The target is the putative DNA helicase Pif1 from Medicago truncatula, shown here as a sequence that may be one domain of it.
Target sequence: MLDMVPGEEKVYLSYDSPDERNVRGDAMDDVHTPEFLNTIVASGLPNHKLRLKEGVPVMLLRNLDTKNGLCNGTRLIITRMGRYVLEGKVISESNVGDRVFIPRLSLSPSDVRIPFKFQRKQFSLAV
Starting binder, a 65-residue minibinder and the first incumbent: GIRYLIIEALDNGKLVSLVFDLKKKKEYIYDKPSSAKVYKKMKRQMKDVLEEIKEMDPSIFEDFL

In silico complex, binder last:
């Protein structure tokens, strides 16, 4: 799908780390390396590897400003791709055309099926 | 919607937000970070993001100066 969009692809890797609330001194700390954490997929959690191009449609995975229509599920077109920030244009509902700047956010999945806590710093977007 | 820029982090299980009002050029904290180290990291991220936004579209800051 992304290969059909013209332009240069950028890849954004997440920064994953174990949460401080995990039990200290547990041998599991040696297993919860960033390399392991990068493999975790969960509902509502942005992917470790986020592949983007300008003009690509994406969907917000977080409420950023619900009063101005920037909600979980809001669809955007990526218009600029920086090192630290993405610029998008809203393409859904009553706010079509609005510009938004999206930084990475630190998120911890609340999925009870994941028996340890970690944080992922990533753009909260899905392609 | 381009008035507020929000940086969020989980800090000991609590969500800490650093918010910059692009119109007033003022920064707000919605929960106090647990340490100066956490706060400095969030401030550095905010600075990097703001500088990059200025490079992308300098006109955004004309109304805020």
């Amino acid at each position: 799908m992304l290969d059909m969009v013209p332009g240069e692809e950028k890849v954004y890797l997440s920064y994953d780390s174990p949460d401080e609330r995990n039990v200290r001194g547990d041998a599991m700390d040696d297993v919860h390396t960033p390399e392991f954490l990068n493999t975790i997929v969960a509902s509502g959690l942005p992917n470790h590897k986020l592949r983007l191009k300008e003009g690509v449609p994406v969907m917000l995975l977080r409420n950023l400003d619900t009063k101005n229509g920037l909600c979980n599920g809001t669809r955007l077109i990526i218009t600029r791709m920086g090192r630290y920030v993405l610029e998008g244009k809203v393409i859904s509902e009553s706010n079509v055309g609005d510009r938004v700047f999206i930084p990475r956010l630190s998120l911890s999945p609340s999925d009870v099926r994941i028996p340890f806590k970690f944080q992922r710093k990533q753009f909260s977007l899905a392609v | 919607g381009i008035r507020y820029l929000i940086i969020e982090a989980l800090d000991n299980g609590k969500l800490v937000s650093l918010v910059f009002d692009l119109k007033k050029k003022k920064e707000y904290i919605y929960d106090k970070p647990s340490s100066a180290k956490v706060y400095k990291k969030m401030k550095r991220q905010m600075k990097d993001v703001l500088e990059e936004i200025k490079e992308m579209d300098p006109s955004i800051f004309e109304d805020f100066l």
Every structure and every binding outcome described here is a computed prediction, and none has been measured.

The first variant carries the mutation D57Q, in the loop after the binder's helix 1. Predicted binding is reduced, and the incumbent stays. Asp57 forms a salt bridge with target Arg99. Glutamine is similar in size and still polar but has no charge, so it cannot keep that salt bridge, which probably accounts for the loss. The model does not settle on a reliable placement for this variant, so no replacement contacts can be read.

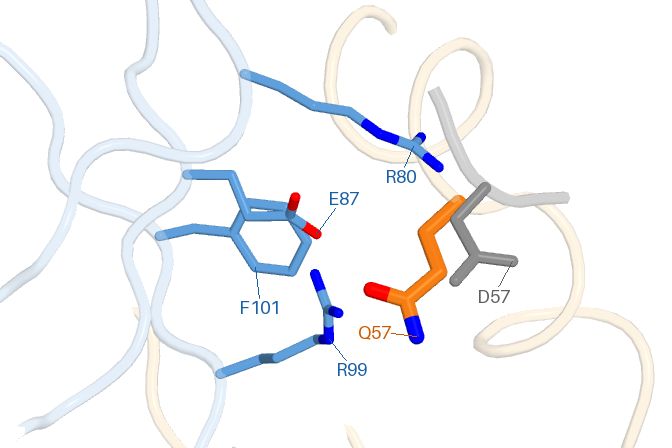
Close-up of D57Q, with the old side chain in gray, the new one in orange and target residues Arg80, Glu87, Arg99 and Phe101 in blue. Throughout, dashed lines are the polar contacts of just the one model drawn; the text goes by what most predictions agree on, which may be fewer bonds.

I53L changes a residue on the interface side of helix 1, and the modelled interface deteriorates greatly. The incumbent is kept. Ile53 lies against target Val85 and Phe101, an apolar contact. Leucine is just as greasy and about as large, but it branches at a different point, so the likelier problem is shape rather than polarity. This too is a variant without a trustworthy modelled pose, and the new contacts remain unknown.

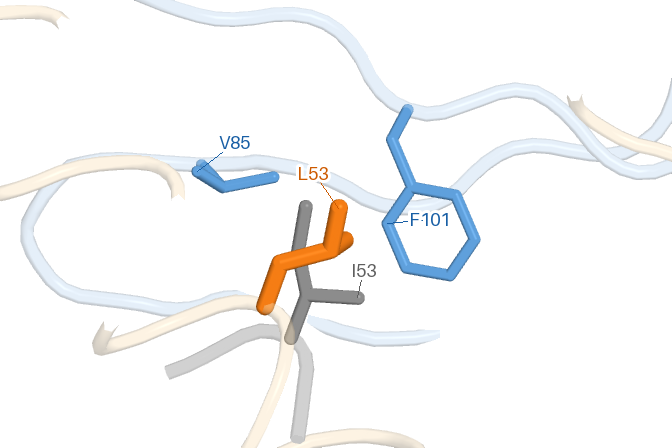
Close-up of I53L, with target residues Val85 and Phe101.

E52W also falls on helix 1, and it is predicted to be very harmful to binding; the incumbent does not change. The side chain of Glu52 hydrogen-bonds to the backbone of target Arg83, Tyr84 and Val85, and it also touches Gly82. Tryptophan is bulky, aromatic and uncharged. It has no carboxylate to take over that role, which plausibly explains the result, although the predicted complex is too uncertain to show where the ring would go.

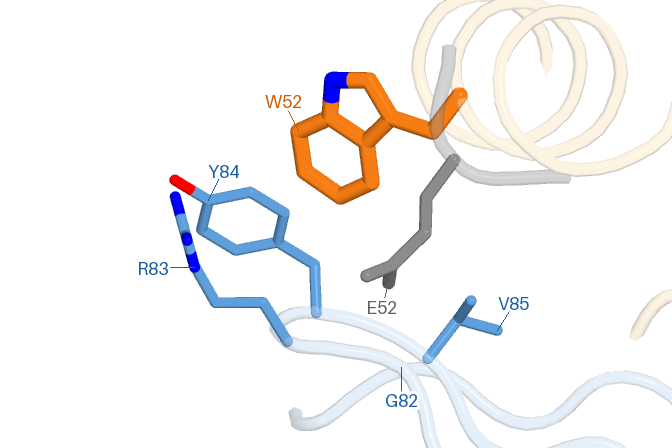
Close-up of E52W, with target residues Gly82, Arg83, Tyr84 and Val85.

With A9L, a mutation in strand 1 of the binder, the variant is expected to be a weaker binder, and the incumbent is retained. Ala9 makes only a marginal contact with target Ser106. Leucine is much larger and apolar, and a likely reason for the loss is that there is little room, or little use, for such a side chain beside a small polar serine. No dependable pose is available to test this.

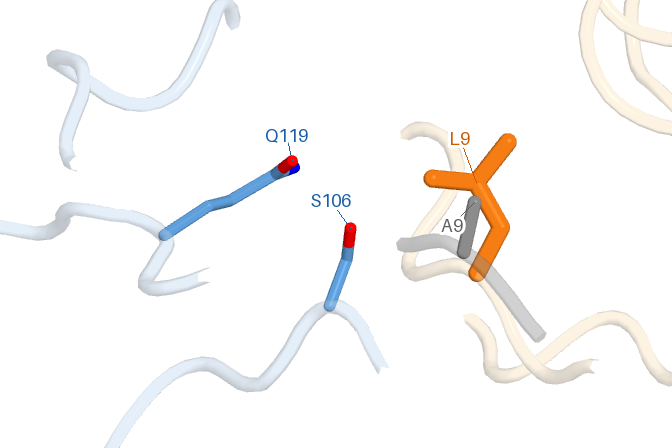
Close-up of A9L, with target residues Ser106 and Gln119.

I60F alters the loop that follows helix 1. It is predicted to impair binding, so the design before it carries on as the incumbent. Ile60 rests against target Phe101. Phenylalanine could in principle stack with another aromatic ring, but it is larger and flatter than isoleucine, and the space here may not suit it. The model offers no firm placement of the new ring.

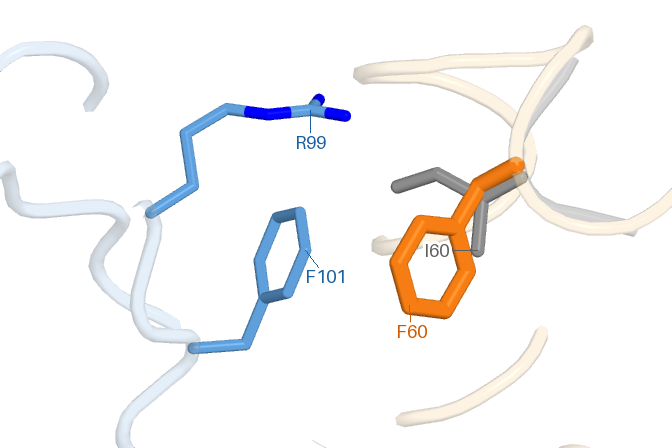
Close-up of I60F, with target residues Arg99 and Phe101.

The variant M56L, near the end of helix 1, has its predicted binding strongly reduced, and it is set aside. Met56 covers target Arg80, Val85 and Phe101, while its backbone hydrogen-bonds to Arg80. Leucine has a backbone too, so that bond is not ruled out by the mutation itself. The side chain is the real difference: leucine is shorter and less flexible than methionine, and probably covers these three residues less well. The contacts it would make are not resolved.

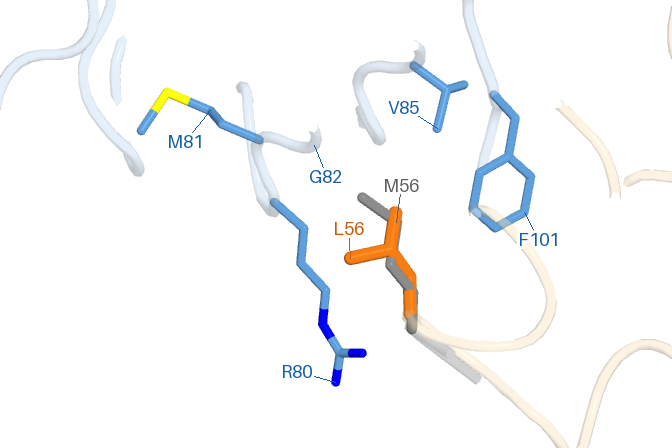
Close-up of M56L, with target residues Arg80, Met81, Gly82, Val85 and Phe101.

E52L returns to position 52, and the modelled interface is again far worse, leaving the incumbent in place. Leucine is smaller than tryptophan but is likewise without charge, and its side chain cannot hydrogen-bond at all. The exposed backbone of target Arg83, Tyr84 and Val85 would therefore lose its partner, a reasonable explanation given that the pose itself is unclear.

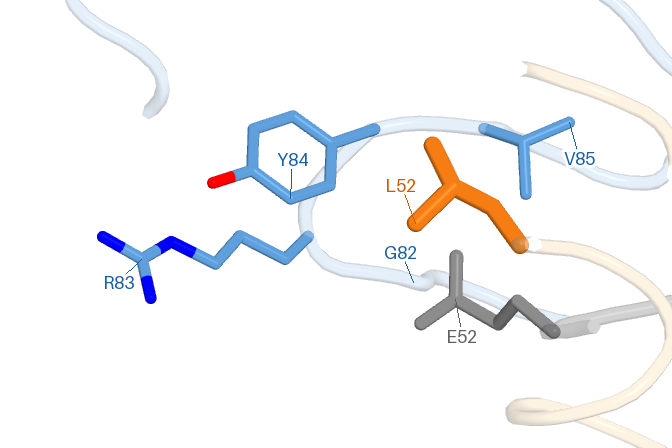
Close-up of E52L, with target residues Gly82, Arg83, Tyr84 and Val85.

V49N/E52R changes two helix 1 residues together, and the pair is predicted to be severely harmful. The incumbent remains. Val49 makes apolar contact with target Tyr84 and Val85, which polar asparagine suits less well; arginine reverses the charge of Glu52 in a stretch that includes target Arg83. Either change could contribute, and this variant cannot separate them. Nor does the model give a confident arrangement for either new side chain.

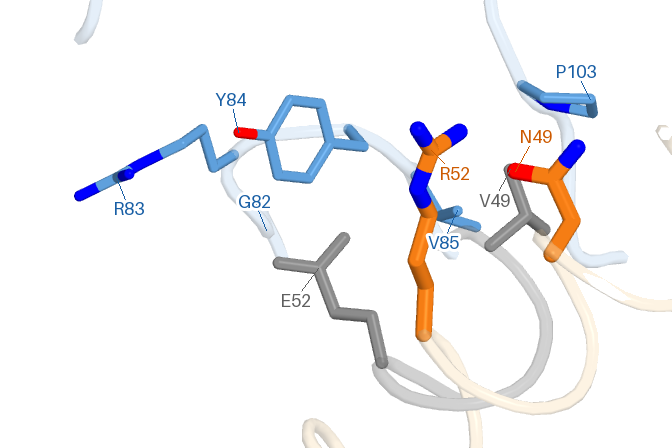
Close-up of V49N/E52R, with target residues Gly82, Arg83, Tyr84, Val85 and Pro103.

E52H puts a histidine at position 52. It is expected to be a much weaker binder, and the incumbent is unchanged. Histidine is polar and can hydrogen-bond, so polarity alone seems not to be enough. Like the other replacements tried here, it lacks the acidic group of glutamate, which is the simplest inference that fits them all. Its own contacts cannot be read with any confidence.

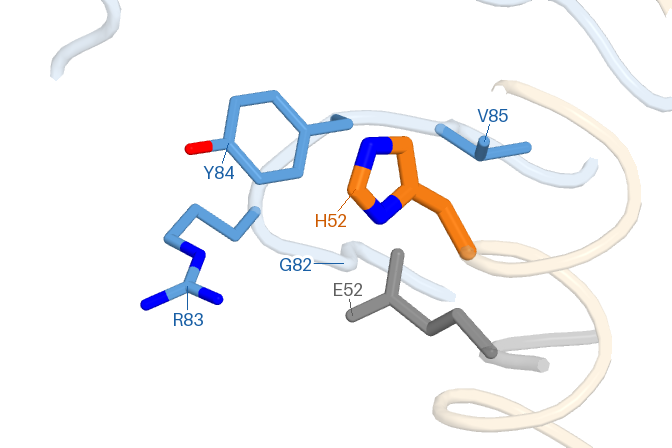
Close-up of E52H, with target residues Gly82, Arg83, Tyr84 and Val85.

E8Y replaces an acidic residue in strand 1 with an aromatic one, and predicted binding is greatly improved. This variant becomes the incumbent. Glu8 forms a salt bridge with target Arg62 and touches Leu105. Tyr8 gives up the salt bridge but keeps Leu105, adds contact with Leu64, and its side chain hydrogen-bonds to the backbone of Leu64. A large aromatic ring with a polar hydroxyl probably suits this mixed surface better than a charge does. Elsewhere, binder Ile6 gains contact with target Asp65, while Ile53 loses Val85.

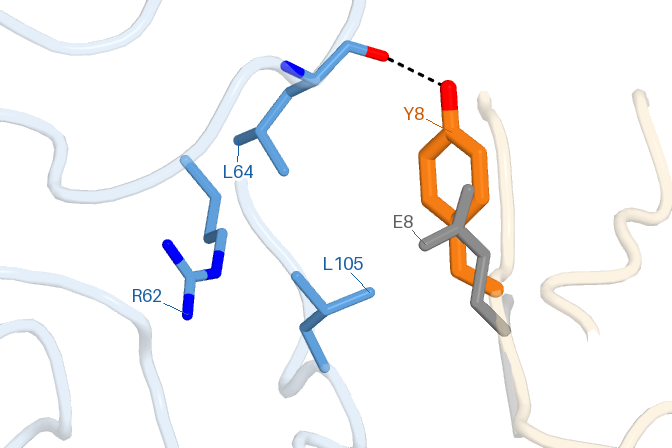
Close-up of E8Y, with target residues Arg62, Leu64 and Leu105.

I53V, made on the E8Y design, is predicted to impair binding badly, and E8Y stays the incumbent. Val53 touches both target Val85 and Phe101, where Ile53 now touches only Phe101, so the local contacts do not explain the drop. Losses appear elsewhere: the hydrogen bond from Gln45 to the backbone of target Arg104, the contact of Leu10 with Gln119 and that of Val49 with Tyr84. Binder Tyr4, Leu5 and Ile6 pick up contacts with target Asn68, Phe101 and Leu70 respectively. Valine is smaller than isoleucine, and the binder may shift to compensate.

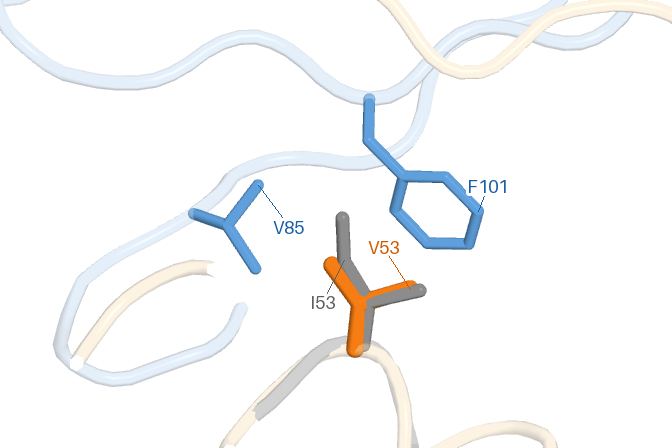
Close-up of I53V, with target residues Val85 and Phe101.

Y4R affects a loop residue near the start of the binder. It is predicted to improve binding, and the variant with E8Y and Y4R becomes the incumbent. Tyr4 has only slight contact with target Asp65 and Asn68. Arg4 lies against Asp65 and forms a salt bridge with it, and this pairing of opposite charges is the likely source of the gain.

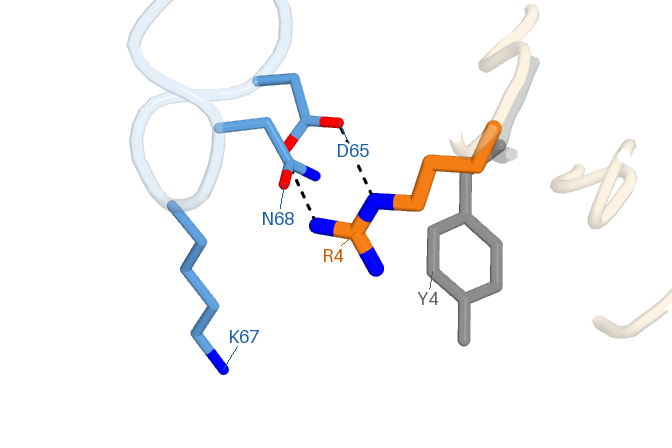
Close-up of Y4R, with target residues Asp65, Lys67 and Asn68.

G1P alters the first residue of the binder, and predicted binding is essentially unchanged; the incumbent is not replaced. Gly1 just grazes target Asp98 and Arg99, whereas Pro1 makes fuller contact with Asp98. The added contact is small and at the chain end, which may be why it counts for little.

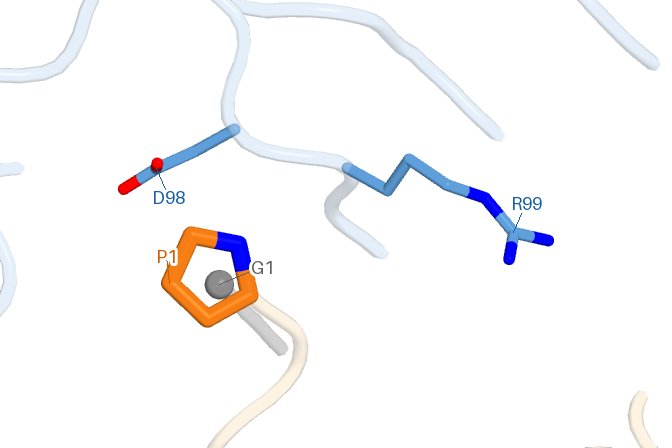
Close-up of G1P, with target residues Asp98 and Arg99.

D48L, on helix 1, is predicted to be harmless but no better, so the incumbent holds. Asp48 and Leu48 both rest against target Tyr84, while nearby Glu52 loses its own contact with that tyrosine. Asp48 has no salt bridge to lose, which probably helps the surface tolerate an apolar side chain here.

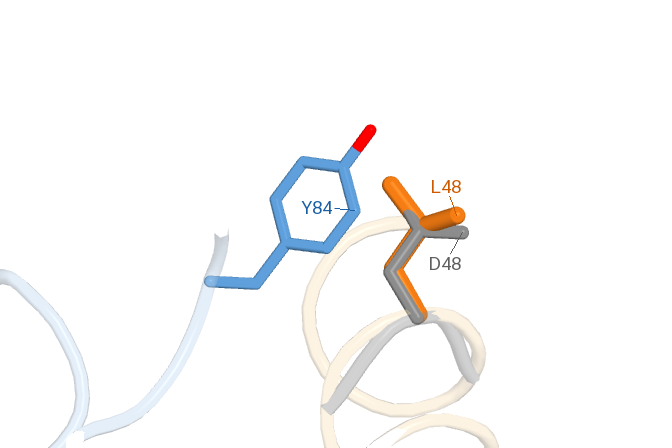
Close-up of D48L, with target residue Tyr84.

G1K gives the binder a lysine at position 1, and the modelled interface is neither better nor worse to any clear degree. The incumbent stays. The backbone of Lys1 hydrogen-bonds with the backbone of target Arg99, but no salt bridge to nearby Asp98 appears, so the new charge seems to find no firm partner.

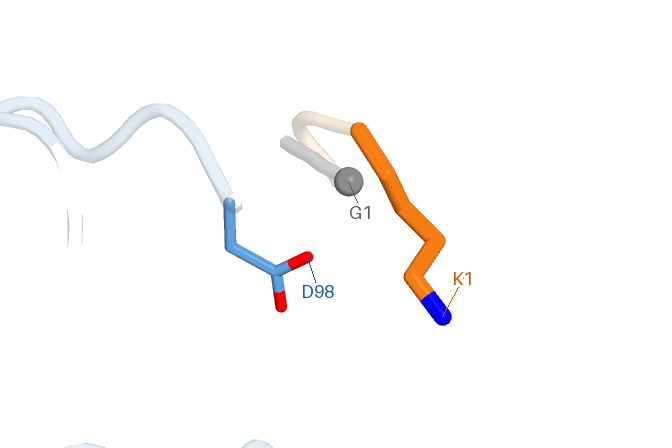
Close-up of G1K, with target residue Asp98.

G1P/Y30E combines the proline at position 1 with a glutamate in strand 3, and the pair is expected to be a stronger binder than the incumbent, which it replaces. Pro1 touches target Asp98, and its backbone hydrogen-bonds with that of Arg99. Neither Tyr30 nor Glu30 has a steady contact with the target. Binder Met56 also gains contact with Met81. Since G1P alone changes little, Y30E may matter, alone or in combination, but it is not tested by itself and the contacts do not show how it would help.

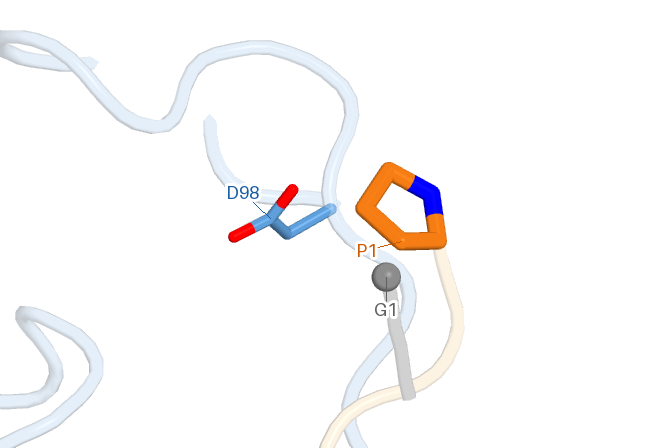
Close-up of G1P from the variant G1P/Y30E, with target residue Asp98.

This last incumbent is the best design overall, carrying G1P/Y4R/E8Y/Y30E, and its predicted binding is far better than that of the starting binder.
Final binder sequence: PIRRLIIYALDNGKLVSLVFDLKKKKEYIEDKPSSAKVYKKMKRQMKDVLEEIKEMDPSIFEDFL

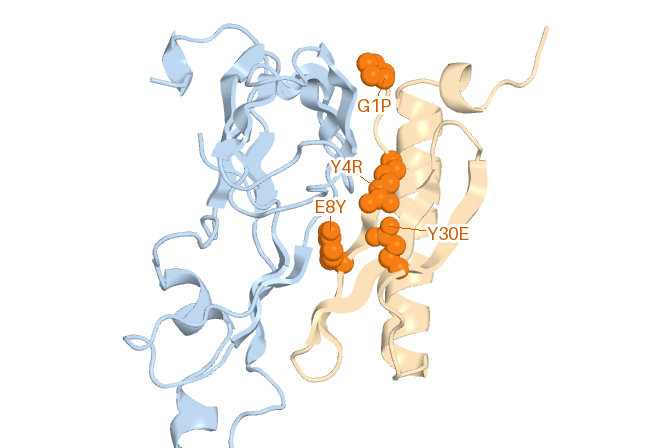
The whole final complex, with the target in pale blue, the binder in pale orange and the side chains that differ from the start as orange spheres.

The predictions favor a binder that meets this target with a closely fitted helix and a few well-placed polar contacts. Position 52 calls for glutamate facing the backbone of target Arg83, Tyr84 and Val85; tryptophan, leucine and histidine all fare far worse, as does arginine when paired with V49N. Position 53 favors isoleucine over both leucine and valine, and position 56 favors methionine over leucine. In the loop beyond, an acidic residue at 57 suits target Arg99, and isoleucine at 60 is preferred to phenylalanine.

Along the first strand, tyrosine at 8 is favored over glutamate beside target Leu64 and Leu105, while the small alanine at 9 should not be enlarged to leucine. Arginine at 4 suits target Asp65. Positions 1 and 48 are more forgiving, as single mutations there change little. The benefit of G1P with Y30E belongs to the pair until each is separated. What to avoid, on these predictions, is removing the acidic groups at 52 and 57 or reshaping the apolar side chains that face target Val85 and Phe101.